The target is small ubiquitin-related modifier (SUMO): MADDQKPDAGDAGSEYIKLKVVGQDSNEIHFRVKMTTQMGKLKKSYSERVGVPVTSLRFLFDGRRINDDETPKQLEMENDDVIEVYQEQTGGN

The starting design is a minibinder of 86 residues: SEEDEEIENEPVNLNDFMDVAEEMPNEFYIMIQDVSDKLDLKKMTFKQVIEYMRKNYPEKAKYYDKFEKKYKEKRKEKRREEEEQQ

The predicted pose of the binder on its target:
């Protein structure tokens, strides 16, 4: 009988953090990702959730564009950090 | 099996749960993100979380058997690794 309710040990250095993804309409969608998750996964999931092509959006952290192959660890993200989403700028009119 | 029942009645291992969710189709992964925001998964058993999802997201029913199988296999794999570290 395991009645002590011990928390499970996770992999060291594989913690999940919560990121807040905020669109131009101020709606927030929250994602739990590993510090080693490639951000392309989050970008694709967000775009599918909101129903637009991922290529039509740019994702910024601290004013910097997030590339698909970057991770929260490389970007030095922490729990509750905010990602801002904007319409991709292509020039023209 | 008896090991399957033990695993489903233990508190969720969040890392393994989310790792398996990342292997699932994207629409299921998106649902898991919503569930993880609404529930404190690490304080619930896997059985409780699956029951919640079946009740609240019945339209995703085609994914639950595969997800359960993957999660239980992941947990068994981790248990074997821990035993070999003796």
């Amino acid at each position: 009988m395991a009645d002590d309710q011990k928390p499970d040990a996770g992999d060291a250095g594989s913690e999940y953090i919560k990121l807040k993804v905020v669109g131009q309409d101020s709606n927030e969608i929250h994602f739990r990702v590993k510090m080693t998750t490639q951000m392309g996964k989050l970008k694709k999931s967000y775009s599918e959730r909101v129903g637009v092509p991922v290529t039509s959006l740019r994702f910024l952290f601290d004013g910097r564009r997030i590339n698909d192959d970057e991770t929260p660890k490389q970007l030095e993200m922490e729990n509750d950090d905010v990602i801002e989403v904007y319409q991709e700028q292509t020039g023209g009119n | 099996s008896e090991e399957d029942e033990e695993i489903e009645n233990e508190p969720v291992n969040l890392n393994d749960f989310m790792d398996v969710a990342e292997e699932m189709p994207n629409e299921f992964y998106i649902m898991i993100q919503d569930v993880s925001d609404k529930l404190d998964l690490k304080k619930m058993t896997f059985k409780q979380v699956i029951e919640y999802m079946r009740k609240n997201y019945p339209e995703k029913a085609k994914y639950y058997d595969k997800f359960e199988k993957k999660y239980k296999e992941k947990r068994k794999e981790k248990r074997r690794e821990e035993e070999e570290q003796q």

The site spans a strand surface of the target, including Y16 and H30 through K34, and a neighboring helix bearing K41, K44, S45, E48 and R49. The binder meets it with its second and third helices. Nothing here has been made or tested, so structures and outcomes alike are computed. Each round edits the best design so far, called the parent sequence.

Binder D37 rests against target H30 and hydrogen-bonds to it. Can D37N be made without losing predicted binding?

Yes, binding is expected to improve, and the edit is carried forward. N37 stays against H30 and now bonds to its backbone. An amide can donate a hydrogen bond as well as accept one, which may suit a strand edge better than a carboxylate does.

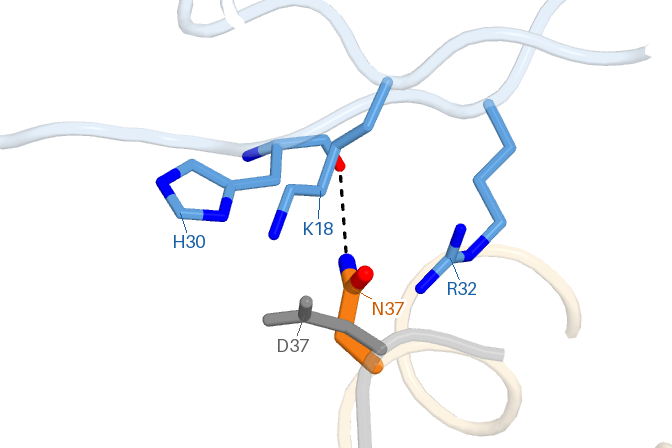
D37N is shown with the old side chain in gray, the new one in orange, and target K18, H30 and R32 in blue. Dashes in these pictures mark polar contacts in a single prediction; some don't hold up in repeat predictions, and the text doesn't count them.

Binder E22 hydrogen-bonds to target T37 and lies against K41, with which it shares a backbone-mediated hydrogen bond. Does E22M give better predicted affinity than the parent sequence has?

No, modelled affinity is poorer, so E22 stays. Methionine settles against target Y16 and K34 instead, while binder N26 trades a hydrogen bond with S45 for one with K41. The new nonpolar contact apparently cannot replace a polar link to the target helix.

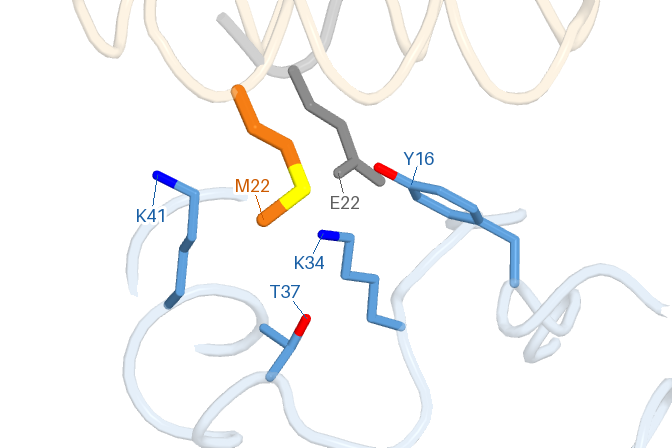
E22M is shown with target Y16, K34, T37 and K41.

What does E22D, which shortens that same partner of target T37 and K41, do to predicted affinity?

It leaves computed affinity about unchanged and is not adopted. D22 gives up the T37 bond but keeps the backbone-mediated bond to K41 and forms a salt bridge with that lysine, plausibly an even trade.

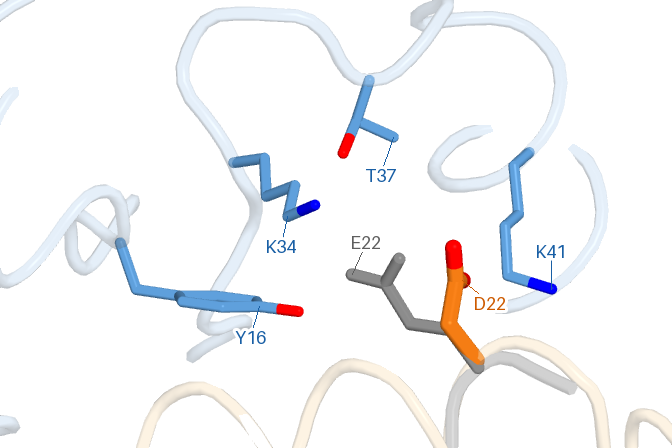
E22D appears beside target Y16, K34, T37 and K41.

Binder N26 hydrogen-bonds to target S45 and E48 and leans on the latter. Does N26V gain or lose predicted affinity?

It loses affinity in the model and is set aside. Valine touches E48 but makes neither hydrogen bond, and binder I30 loses contact with S45. This short, branched side chain probably covers too little surface to repay those losses.

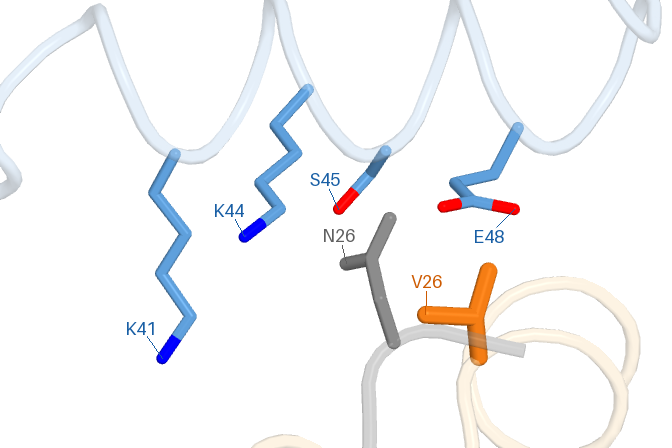
N26V is drawn with target K41, K44, S45 and E48.

Binder Q33 sits against target F31 and hydrogen-bonds to the backbone of R32. Can Q33F be made without sacrificing predicted binding?

No, predicted binding drops sharply, and Q33 stays. The variant cannot be placed reliably on the target, so there are no new contacts to read. One possible cause is that a phenyl ring cannot supply glutamine's hydrogen bond.

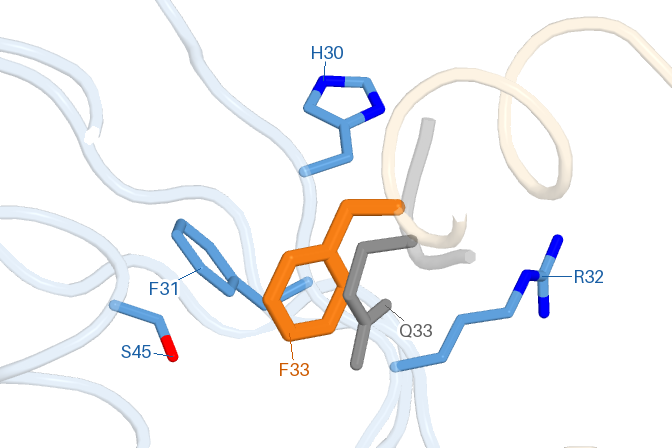
Q33F is shown with target H30, F31, R32 and S45.

Binder Y29 lies across target K41 and S45. Does Y29F improve on the predicted affinity of the parent sequence?

No, computed affinity is poorer, and tyrosine remains. F29 keeps the K41 contact but no longer reaches S45. The two residues differ only by a hydroxyl, which seems to help the ring meet this polar patch.

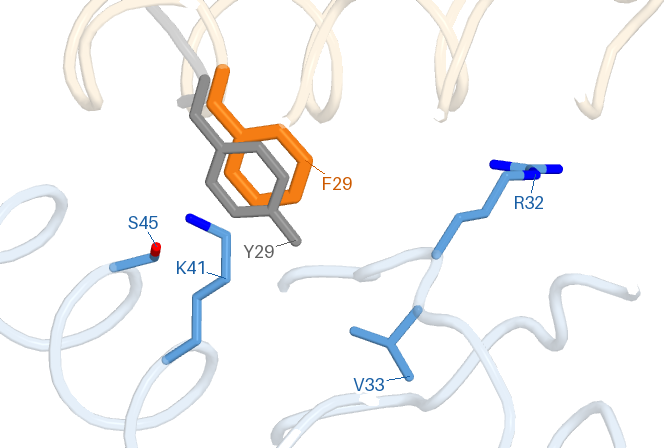
Y29F appears with target R32, V33, K41 and S45.

Binder I30 contacts target S45, E48 and R49 in the parent sequence. What does I30V do to predicted affinity?

It raises modelled affinity, so V30 joins N37 in the parent sequence. Valine touches the same residues, binder S36 gains a hydrogen bond to target R32, and binder E27 comes near the like-charged target E48. Removing a carbon may let the helix seat better, enough to outweigh that repulsion.

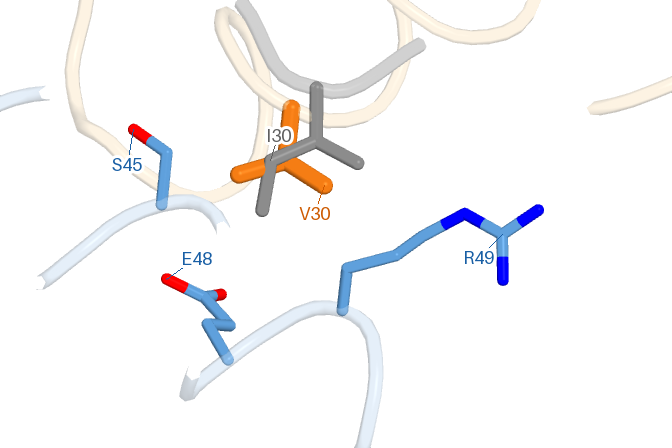
I30V is drawn beside target S45, E48 and R49.

Binder D34 forms a salt bridge with target R49. Is D34E expected to gain or lose affinity?

It is predicted to lose affinity and is dropped. E34 only grazes R49, and binder V30 parts from target E48. Since the charge is unchanged, the longer side chain probably puts its carboxylate in a less useful place.

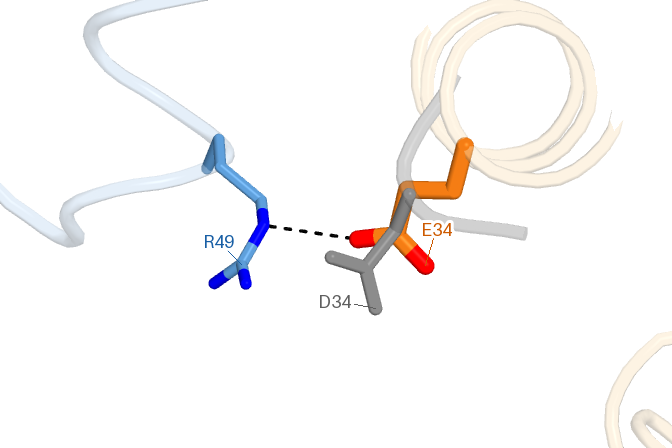
D34E is shown with target R49.

Binder D19 rests on target Y16 and hydrogen-bonds to it, partly through backbone atoms. Can D19Q be made at no cost to predicted binding?

No, computed binding falls steeply, so D19 is retained. Q19 keeps only the backbone-mediated bond. Binder E22 picks up a bond to Y16, but V30 loses target E48 and S36 loses a bond to target R32. The short acid appears to position the binder in a way that matters across the interface.

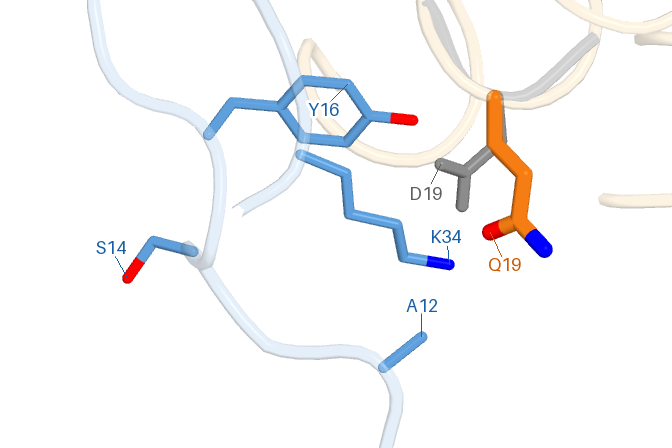
D19Q appears with target A12, S14, Y16 and K34.

Does D34A, which removes the binder carboxylate paired with target R49, give better predicted affinity than the parent sequence has?

No, modelled affinity is far poorer, and the edit is discarded. Alanine scarcely reaches R49, and binder S36 loses a hydrogen bond to target R32. Together with D34E, this suggests that both charge and length matter here.

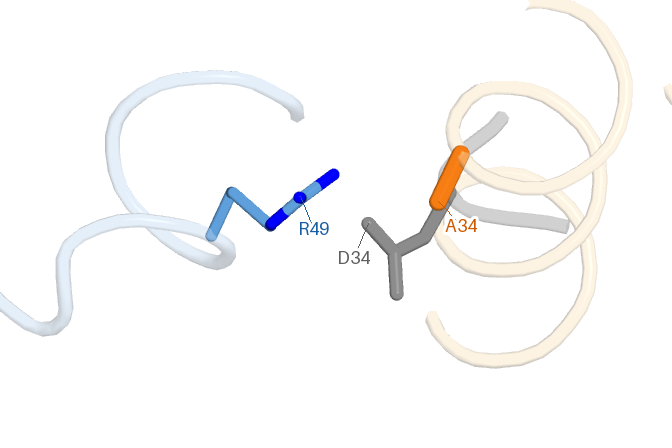
D34A is drawn beside target R49.

With V30 in place, binder Q33 still touches target F31 and bonds to the R32 backbone. What does Q33F do to predicted affinity in this setting?

It again lowers computed affinity greatly and is not kept. No trustworthy bound arrangement emerges, so the smaller neighbor at position 30 does not seem to make the ring acceptable.

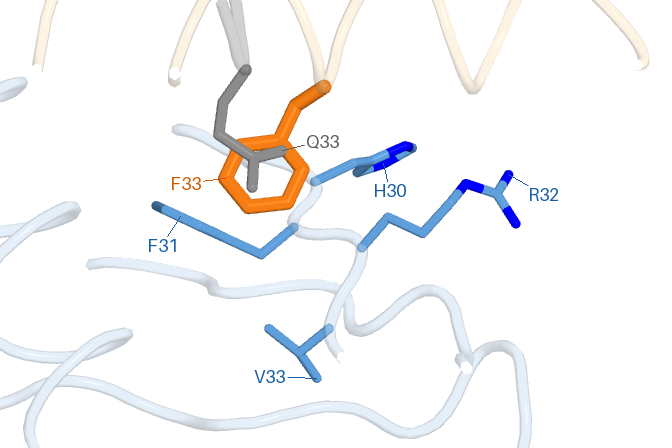
Q33F is shown with target H30, F31, R32 and V33.

Binder N26 continues to hydrogen-bond to target S45 and E48. Does N26L gain or lose predicted affinity?

It gains affinity in the model and enters the parent sequence. Leucine spreads over target K44, S45 and E48, although the asparagine's bonds disappear and binder E22 loses its T37 bond and its packing against K41. Leucine reaches farther than valine, and covering the carbon stems of lysine and glutamate may explain why it repays the lost bonds.

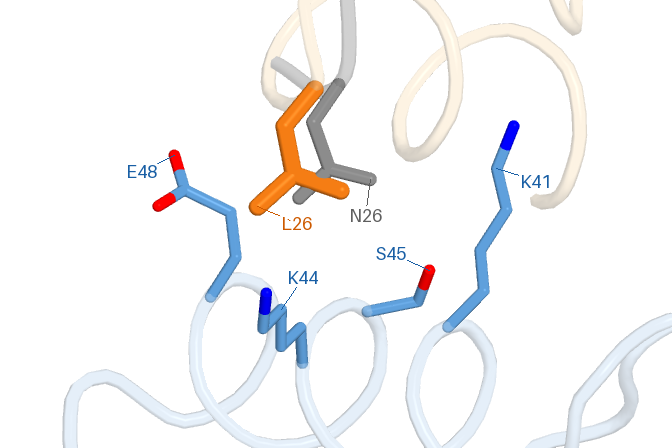
N26L appears beside target K41, K44, S45 and E48.

Binder Q33 now nestles against both target F31 and R32, still bonded to the R32 backbone. Can Q33D be made without losing predicted binding?

No, binding is expected to be much weaker, and glutamine stays. The complex is too uncertain for its contacts to be interpreted. Aspartate is shorter and lacks a side-chain donor, so it probably cannot reproduce the backbone bond.

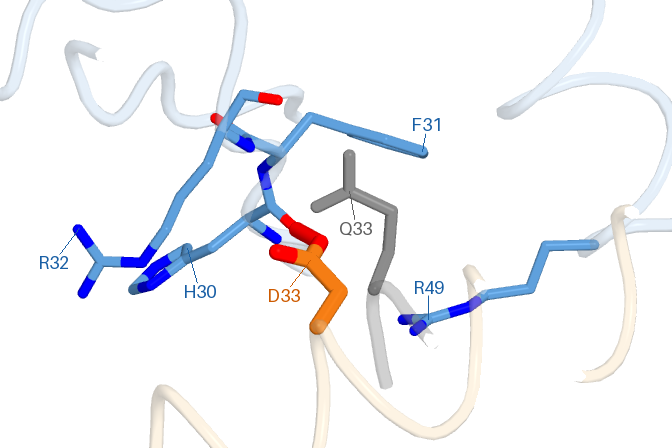
Q33D is drawn with target H30, F31, R32 and R49.

Binder L26 covers target K44, S45 and E48. Does L26G offer better predicted affinity than the parent sequence?

No, computed affinity is far poorer, so L26 remains. Glycine merely brushes E48, and binder E27 and V30 also lose touch with that residue, while E22 regains its bond to target T37. Lost packing is the likely cause, perhaps compounded by glycine's tendency to loosen helices.

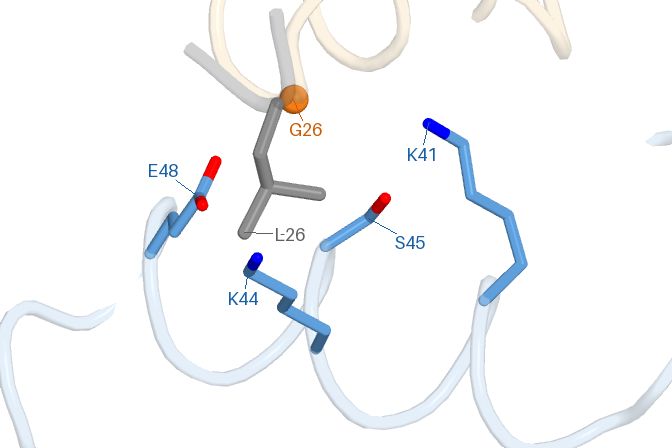
L26G is shown with target K41, K44, S45 and E48.

Binder M18 lies against target Y16. What does M18F do to predicted affinity?

It leaves modelled affinity about the same, and the parent sequence keeps M18. The ring touches target A12, Y16 and R32, and binder E22 recovers its T37 bond, but binder N15 loses contact with Y16. These changes may simply cancel.

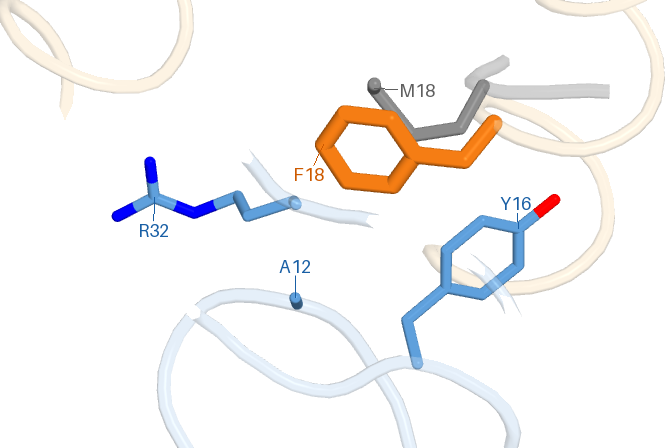
M18F appears with target A12, Y16 and R32.

Does M18D, which puts an acid in place of the methionine against target Y16, gain or lose predicted affinity?

It loses a great deal in the model and is left behind. D18 touches Y16, shares a backbone-mediated bond with it and forms a salt bridge with target R32, while binder Q33 stops packing against R32. These contacts do not readily explain the drop, though partly burying a charge may be costly.

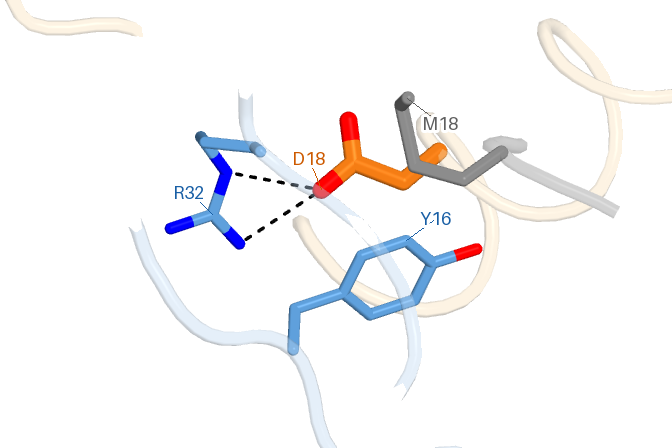
M18D is drawn beside target Y16 and R32.

Binder V30 fits against target S45, E48 and R49. Can V30W be made without weakening predicted binding?

No, computed binding drops sharply, and valine stays. Tryptophan adds target F31 and Y46 to those contacts, but binder L26 lifts off K44 and S45, and E27 moves away from E48. Its bulk probably wedges the helices apart.

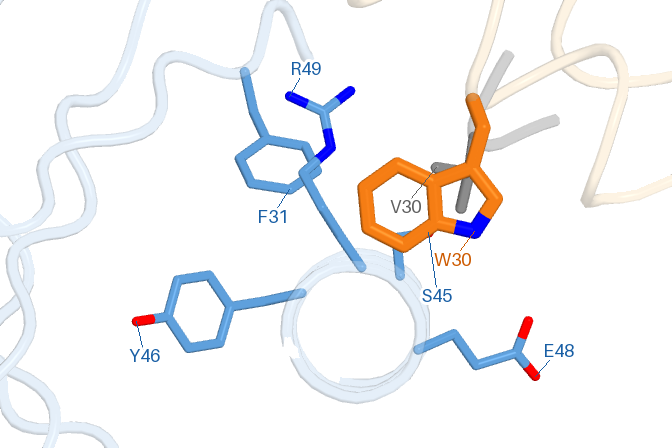
V30W is shown with target F31, S45, Y46, E48 and R49.

Binder Q33 holds its place against target F31 and R32, with its bond to the R32 backbone. Does Q33W give better predicted affinity than the parent sequence has?

No, modelled affinity is far poorer, and the edit is not taken up. The binder finds no dependable placement. As with phenylalanine, a large rigid ring presumably cannot match glutamine's fit and bonding geometry.

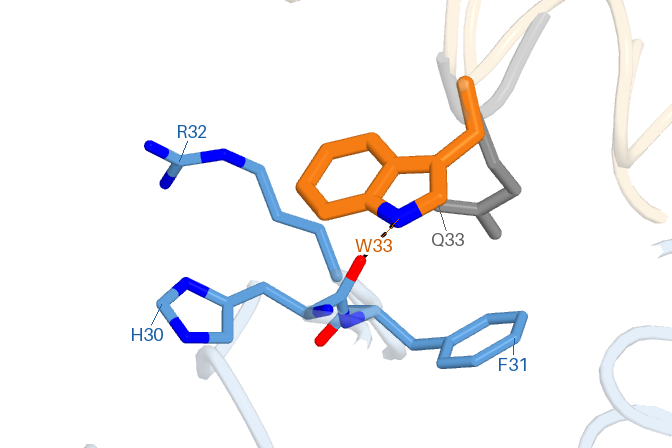
Q33W appears beside target H30, F31 and R32.

The best design overall carries N26L/I30V/D37N: SEEDEEIENEPVNLNDFMDVAEEMPLEFYVMIQDVSNKLDLKKMTFKQVIEYMRKNYPEKAKYYDKFEKKYKEKRKEKRREEEEQQ

Its interface is modelled with confidence, and it is predicted to bind far better than the starting design.

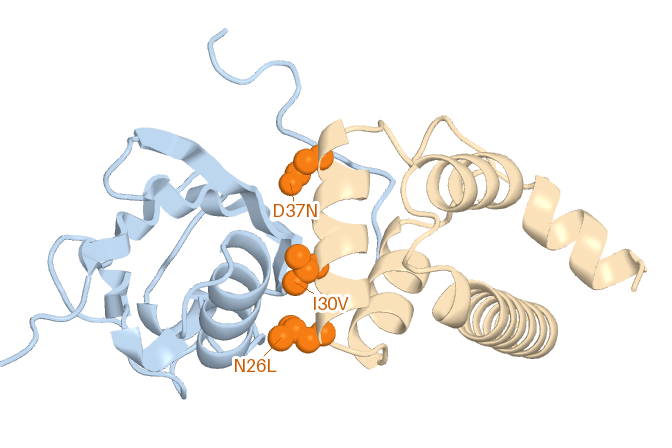
The whole final complex is shown with the target in pale blue, the binder in pale orange and the side chains of N26L/I30V/D37N as orange spheres.

Along the target strand, the predictions favor binder amides that hydrogen-bond to the backbone: Q33 to R32 and N37 to H30. Against the target helix, they favor carefully sized side chains, with leucine at binder position 26, tyrosine at 29 and a compact valine at 30. They also favor well-placed binder acids: D19 by target Y16 and K34, D34 opposite R49, and either glutamate or aspartate at 22 by K41. Binder position 18 does best with a nonpolar group on Y16, whether methionine or phenylalanine.

The predictions argue against aromatic rings or aspartate at 33, bulk at 30, valine or glycine at 26, aspartate at 18 and methionine at 22, and against removing the Y29 hydroxyl or replacing D19 or D34. Extra contacts alone are a poor guide, since a side chain can touch more of the target while its neighbors lose their hold.